# Tracing a minibinder across a peptidase A2 domain

The binder covered a surface built mostly from strands, with flanking loops and the side of a short helix, where hydrophobic side chains lay among arginines and exposed backbone. This surface belonged to a peptidase A2 domain-containing protein from Chlamydomonadales.

Target sequence: MCERLLGELCVRVRVMCRVKIRGNIINVFLLVDTGAPVTEFSPSVFTALGCDAVPVAAMVNLGGYRRTQVRLCDQGEHGNHRDIPILGADFMKRHNCLLQVNYADETVTIRFP

Starting minibinder, 71 residues: MEIRLSRRDGRLITRNEDGEVLTEVPADASREEFREAVEAALARARAAGIDLDREAVLVPDSVRGPLILPE

In silico complex, binder last:
Amino acid sequence: MCERLLGELCVRVRVMCRVKIRGNIINVFLLVDTGAPVTEFSPSVFTALGCDAVPVAAMVNLGGYRRTQVRLCDQGEHGNHRDIPILGADFMKRHNCLLQVNYADETVTIRFP
Amino acid sequence: MEIRLSRRDGRLITRNEDGEVLTEVPADASREEFREAVEAALARARAAGIDLDREAVLVPDSVRGPLILPE
């Protein structure tokens, strides 16, 4: 029961953000994660943006928000980076986002004021 | 901008605050079907003169791992 609800609402919620850096534009589907303190890109996102070397951090236009700091996701115990980019609490706090999850109605509301 | 996401009758639906459907896909949609639905929604927005910088979505099970669309 709990796993099904999480799989249908919590783990499936992504925000597609247009990402712009130095003339390159892509659309990235970020996992909304209130438990992540920082917004993170996977190496694949930086590669898709045309970065020859994957930076530890960058300033991008993320979802229409200029000068958004994003970091390279941490390497795990096996040296592998997380491959799903994360929209973290730093972004949501800075931009006063509202995230509401109603498990009874199986709905999620996200507000970007 | 407020985006409302729901699952109804085996479908994943995204609505704006006016109640307009932005995307709607079967929950069992393939990765390709989902990508096509999102691209169609982006095309509709461009045709309407709306620049979609952000779009919240529920993704089907087939969308595992990263998903990146070129402009």

All structures and shifts in binding described here were computed, and none was checked by measurement.

At the start, the binder's first strand paired with target V108 to F112, its fourth with target R12 and R14, and its fifth with target N27 and F29. Its helix rested on target M16 and F29. A script chose the changes, and each variant was made from, and compared with, the best design so far.

## D53S

For D53S, the predicted effect on binding was neutral. In this binder loop, aspartate made a backbone hydrogen bond to target R18 and lay against target G63 and G64. Serine kept the bond and the G63 contact, suggesting that the carboxylate added little. The change was not kept.

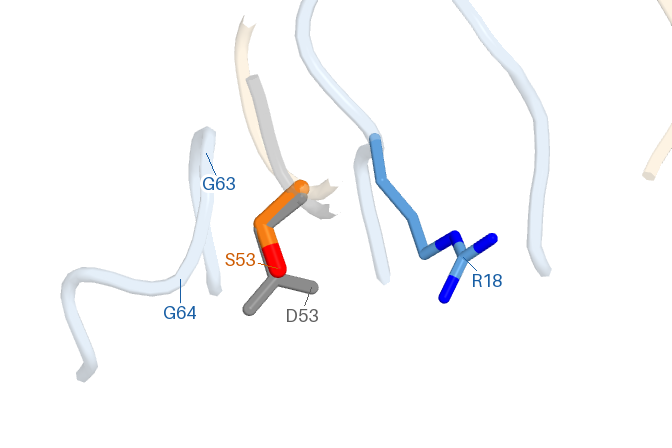
D53S beside target R18, G63 and G64, with the old side chain gray, the new one orange and target residues blue. In every panel, a dashed line is a polar contact in that particular model; the text follows the consensus of the predictions, so the two can differ.

## A56L

The A56L variant's predicted affinity stayed level with the starting design's. The loop alanine had only grazed the target, whereas leucine packed against target V13, V108, T109 and I110. However, the binder's first strand slipped register, with I3 pairing to target V108 instead of I110. New packing may have merely offset lost contacts, and alanine stayed.

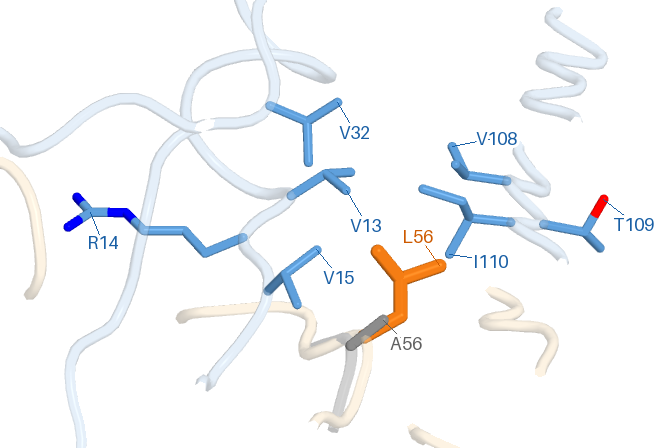
A56L among target V13, V108, T109 and I110.

## E71R

Given E71R, the binder was predicted to bind no differently. Glutamate and arginine at the binder's C-terminus both lay against target I25. Charge apparently mattered little there, and the change was dropped.

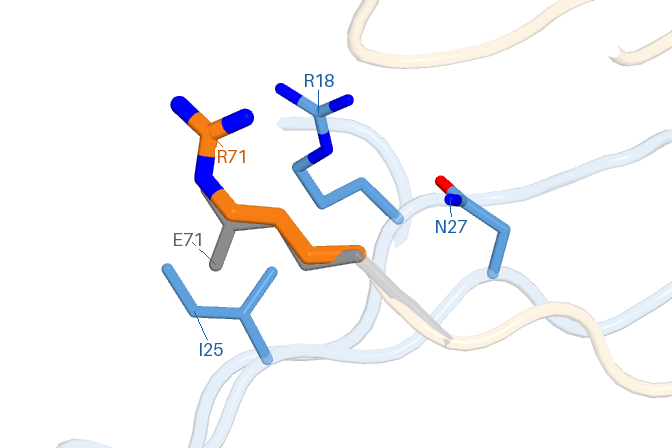
E71R near target R18, I25 and N27.

## L5W

After L5W, the modelled interface was about as stable as before. Leucine in the binder's first strand packed against target V13 and V108. Tryptophan lay against target V11 and E106 to V108, and its backbone partner moved from V108 to E106. The strand seemed to accommodate the large ring by sliding, losing backbone bonds to target I110 and F112. Leucine remained.

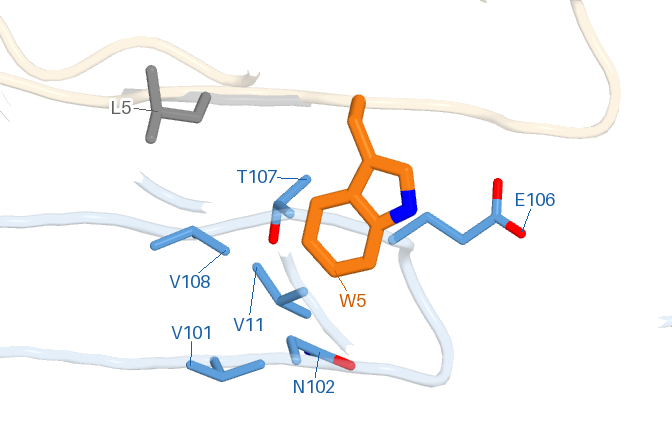
L5W near target V11 and E106 to V108, with the old binder laid onto the new pose.

## L69V

With L69V introduced, binding was expected to stay about the same. Valine in the binder's fifth strand preserved leucine's backbone pairing with target N27 and its packing on target F29, and added a hydrogen bond to N27. The smaller hydrophobe evidently sufficed, but was not adopted.

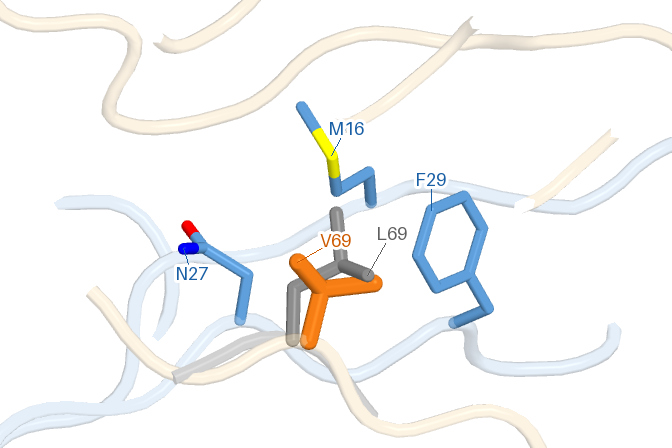
L69V beside target M16, N27 and F29.

## D53Y, L58E and G65W

With D53Y, L58E and G65W together, the binder's predicted hold loosened. Tyrosine kept the aspartate's contacts, and tryptophan replaced glycine's backbone bond to target R14 with broad packing that included target F29, L31 and I84. In the fourth strand, glutamate lost leucine's contact with target V13, while neighbouring binder V59 came away from target R12. A charge facing a hydrophobic surface was a plausible culprit, though not an isolated one. All were discarded.

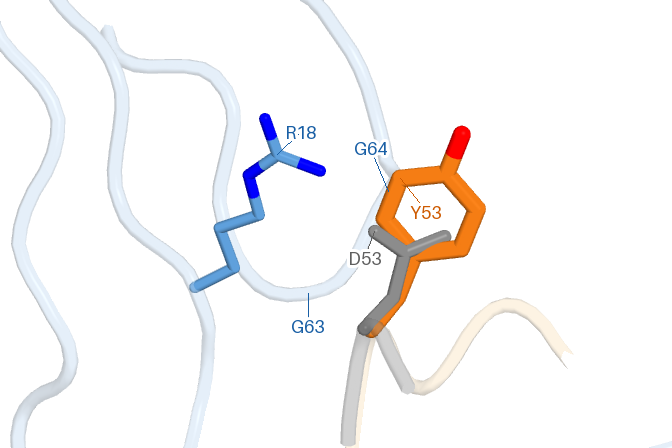
D53Y beside target R18, G63 and G64.

## E71M

The computed outlook for E71M was neutral. Methionine only brushed target I25 to N27, where glutamate had rested on I25. The binder's terminus again seemed indifferent to its side chain, and glutamate stayed.

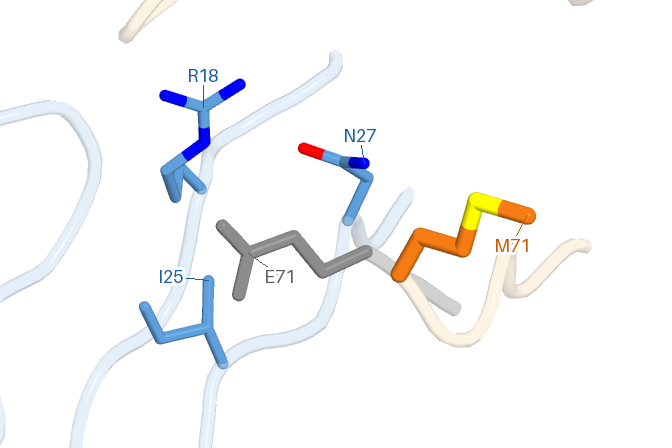
E71M near target R18, I25 and N27.

## V57M

The V57M variant's predicted affinity rose above that of the best design so far. Valine in the binder's fourth strand had packed against target R14 and F29. Methionine kept the backbone bond to R14 but packed against target M16 and F29, and binder R54 gained a hydrogen bond to target Y65. A longer, flexible hydrophobe probably bridged M16 and F29 as valine could not. The change was carried forward.

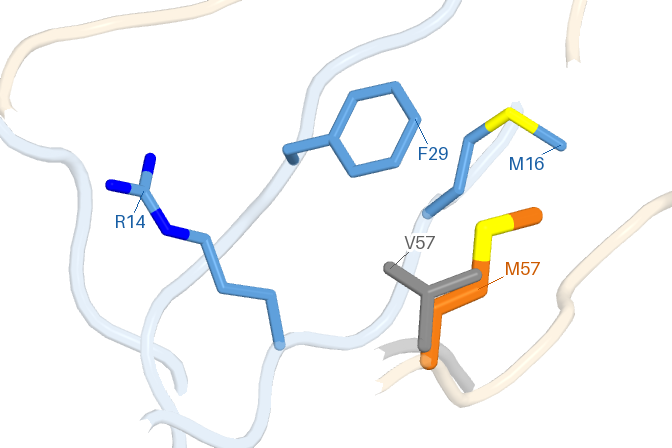
V57M among target R14, M16 and F29.

## R4T

Given R4T, the binder was expected to bind much as before. Threonine generally suits a strand, but here in the binder's first it only skimmed target V108 and T109, as arginine had. It was not retained.

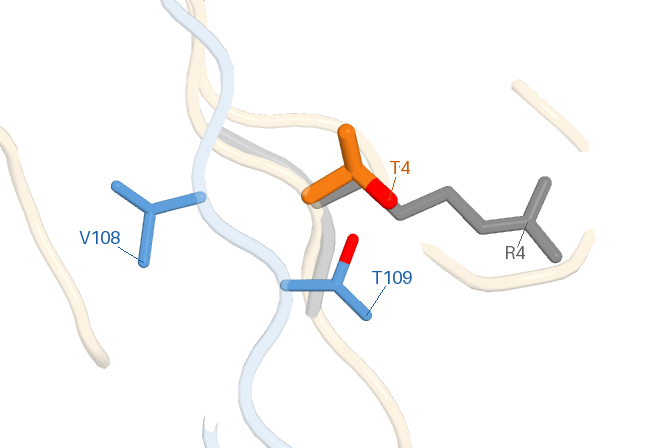
R4T beside target V108 and T109.

## D53N, L58K and V63A

After D53N, L58K and V63A, the interface was predicted to be far less stable. In the best design so far, binder D53 formed a salt bridge with target R18, L58 packed against target V11 and V13, and the V63 backbone bonded to target R14. The variant could not be placed reliably, so its contacts were unknown. Lysine would suit those valines poorly, but no single change could be blamed, and none was kept.

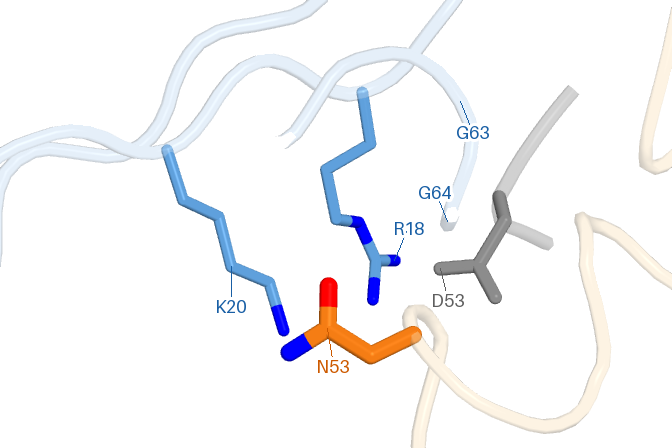
D53N near target R18, K20, G63 and G64, with the variant laid onto the earlier design's pose.

## M1F, S6Y and M57I

With M1F, S6Y and M57I introduced, binding was predicted to weaken. In the binder's first strand, phenylalanine kept the backbone bond to target F112, and tyrosine packed against target T107, which serine had only grazed. Isoleucine at 57 held target F29 but lost M16. That fitted the idea that branched side chains fall short there, although the other changes could have contributed. The set was rejected.

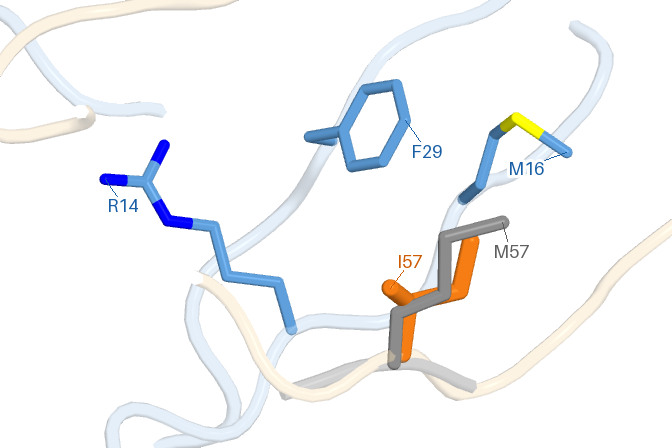
M57I among target R14, M16 and F29.

## R4T, V59G and V63I

With R4T, V59G and V63I, the modelled hold on the target tightened. Threonine now hydrogen-bonded to target T109. Valine at binder position 59 had paired with target R12 and packed against R14; glycine paired with the R14 backbone instead. The loop isoleucine at 63 packed against R14, where valine had offered a backbone bond. Binder D53 also gained a salt bridge to target K20, while binder D51 lost one to R18.

Removing a side chain may have let the fourth strand settle differently. Since R4T alone had been neutral, the gain probably needed at least one of the other changes, but neither was tested separately. All three were carried forward.

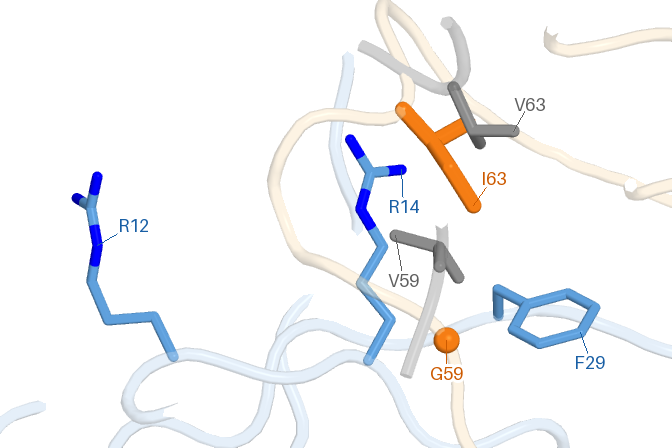
V59G and V63I near target R12, R14 and F29.

## S62N

For S62N, the predicted outlook was neutral. Serine in this binder loop had no consistent partner, and asparagine merely brushed target E3 and G7. With little gained or lost, serine stayed.

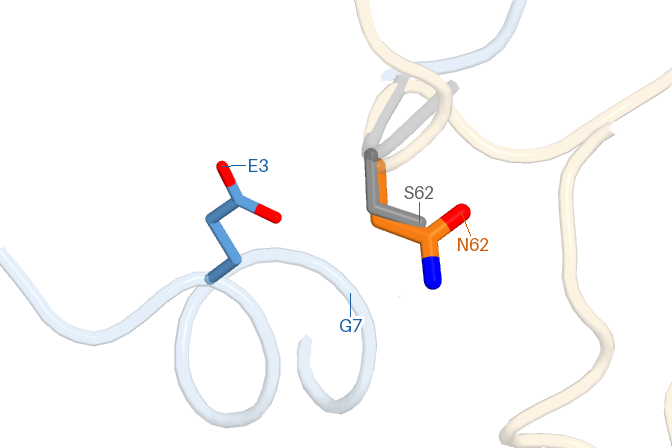
S62N near target E3 and G7.

## A56L with G59 and I63 in place

This A56L variant's computed affinity stayed level with the best design so far. Leucine packed against target F112, which alanine had only skimmed, but binder M1 lost its packing there and binder L5 left target V13. It again looked like an exchange of contacts, and was dropped.

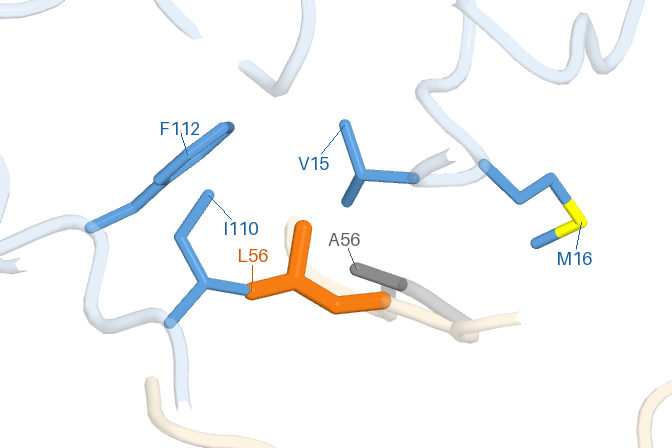
A56L among target V15, M16, I110 and F112.

## L58A

Given L58A, the binder was predicted to bind far worse. Leucine had packed against target V15 and I110, whereas alanine made only glancing contact with target R12 and R14. The pose shifted, and binder L52 and D53 lost their contacts with target R18, K20 and G64. This single change suggested that leucine was a hydrophobic anchor, consistent with the predicted losses in variants carrying glutamate or lysine there. Leucine was retained.

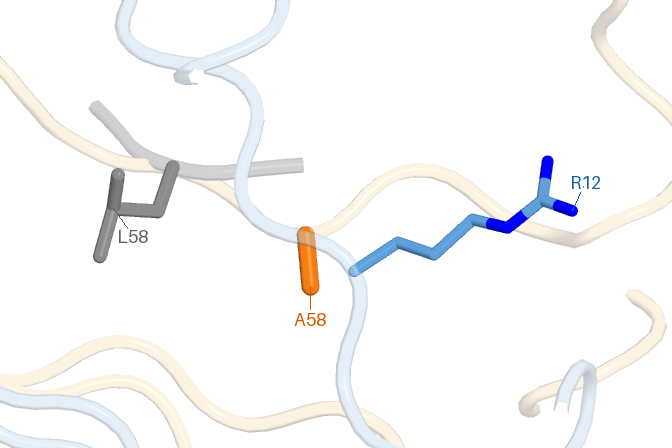
L58A near target R12, with the old binder laid onto the new pose.

## V38F

After V38F, the modelled interface was much less stable. Valine on the binder's helix had packed against target F29; phenylalanine lay against target M16 and N27 instead. The pose shifted, binder L42 lost M16, and binder R31 came close to the like-charged target R14. The ring was probably too bulky for the space beside F29, and valine stayed.

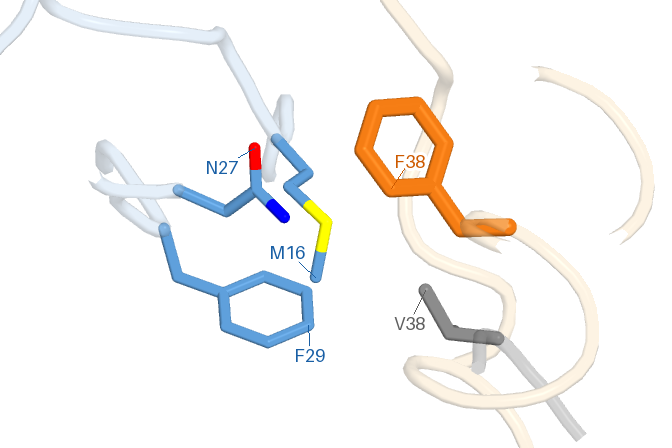
V38F among target M16, N27 and F29.

## E55Y

With E55Y introduced, binding was predicted to improve. Glutamate in this binder loop had scarcely reached target M16, whereas tyrosine packed against it, plausibly because an aromatic face suits methionine better than a carboxylate does. The target's N-terminal loop also engaged: binder A29 and F34 met target L5, and binder R64 met target E3. The local contact did not explain those additions. The change was carried forward.

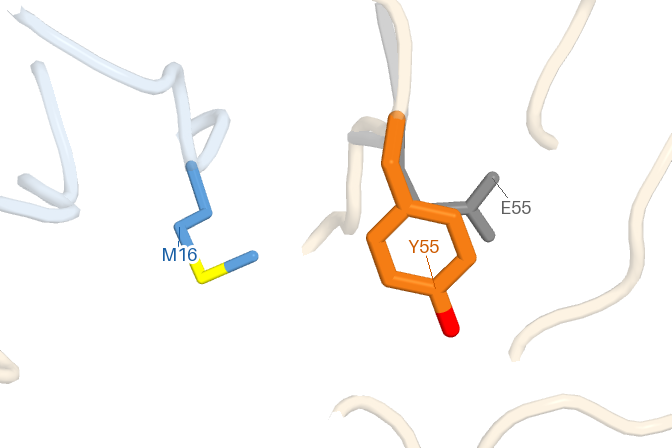
E55Y beside target M16.

## D28S, A56V and L58F

With D28S, A56V and L58F, the binder's predicted hold slackened. Serine gave up the loop aspartate's faint contact with target R4 and L5, while valine packed against target V15 and F112 more than alanine had. Phenylalanine kept target V13 and I110 but exchanged V15 for V108. In the binder's first strand, L5 left target V13 and R7 lost its backbone bond to target E106. The larger side chains may have crowded that strand, though their effects could not be separated. None was kept.

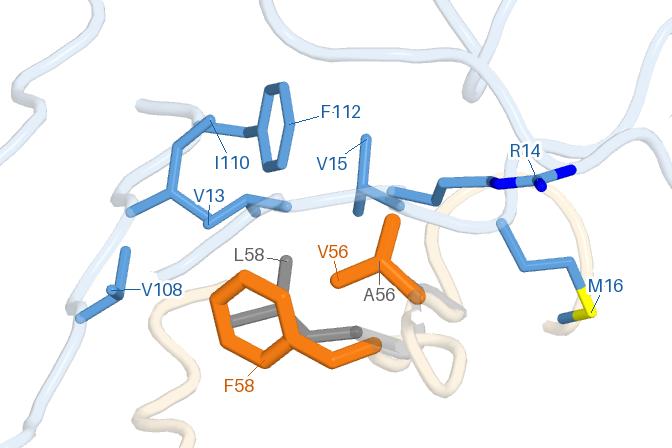
L58F and A56V among target V13, V15, V108, I110 and F112.

## S62N with Y55 in place

The computed outlook for S62N was again neutral. Binder S62 now lay against target L5 and L6 and hydrogen-bonded to the L6 backbone. Asparagine kept only the L5 contact, suggesting that the bond was dispensable. The change was not adopted.

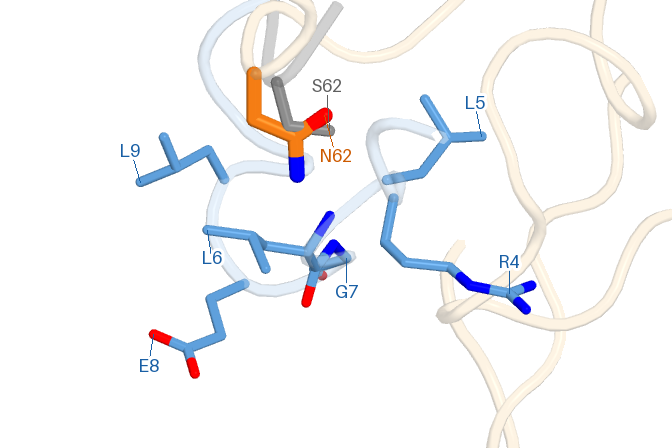
S62N beside the target loop from R4 to L9.

## The resulting design

The best design overall carried R4T, E55Y, V57M, V59G and V63I. It was predicted to bind far better than the start, with a confidently modelled interface.

Final sequence: MEITLSRRDGRLITRNEDGEVLTEVPADASREEFREAVEAALARARAAGIDLDRYAMLGPDSIRGPLILPE

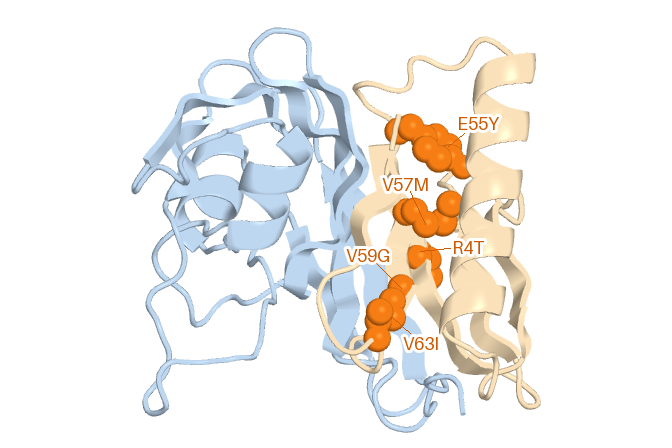
The whole final complex, with the target pale blue, the binder pale orange and side chains that differ from the start as orange spheres.

## What this target wants from a binder

The predictions favored backbone pairing along the target's strands, supported by well-sized hydrophobic side chains. Target M16 and F29 were best served by methionine at binder position 57, tyrosine at 55 and a compact valine at 38. Target V13, V15 and I110 favored leucine at binder position 58. Around target R14, glycine at 59 and isoleucine at 63 were favored, though only as a set with threonine at 4. In the final model, binder D53 and D61 also supplied acidic partners for target K20, R12 and R14.

The predictions argued against shrinking position 58 or putting a bulky ring at 38 and, less directly, against charge or an aromatic at 58 and a branched side chain at 57. Extra bulk at binder positions 5 and 56 tended to exchange contacts without a predicted gain, while the substitutions tried alone at 53, 62, 69 and 71 made little difference.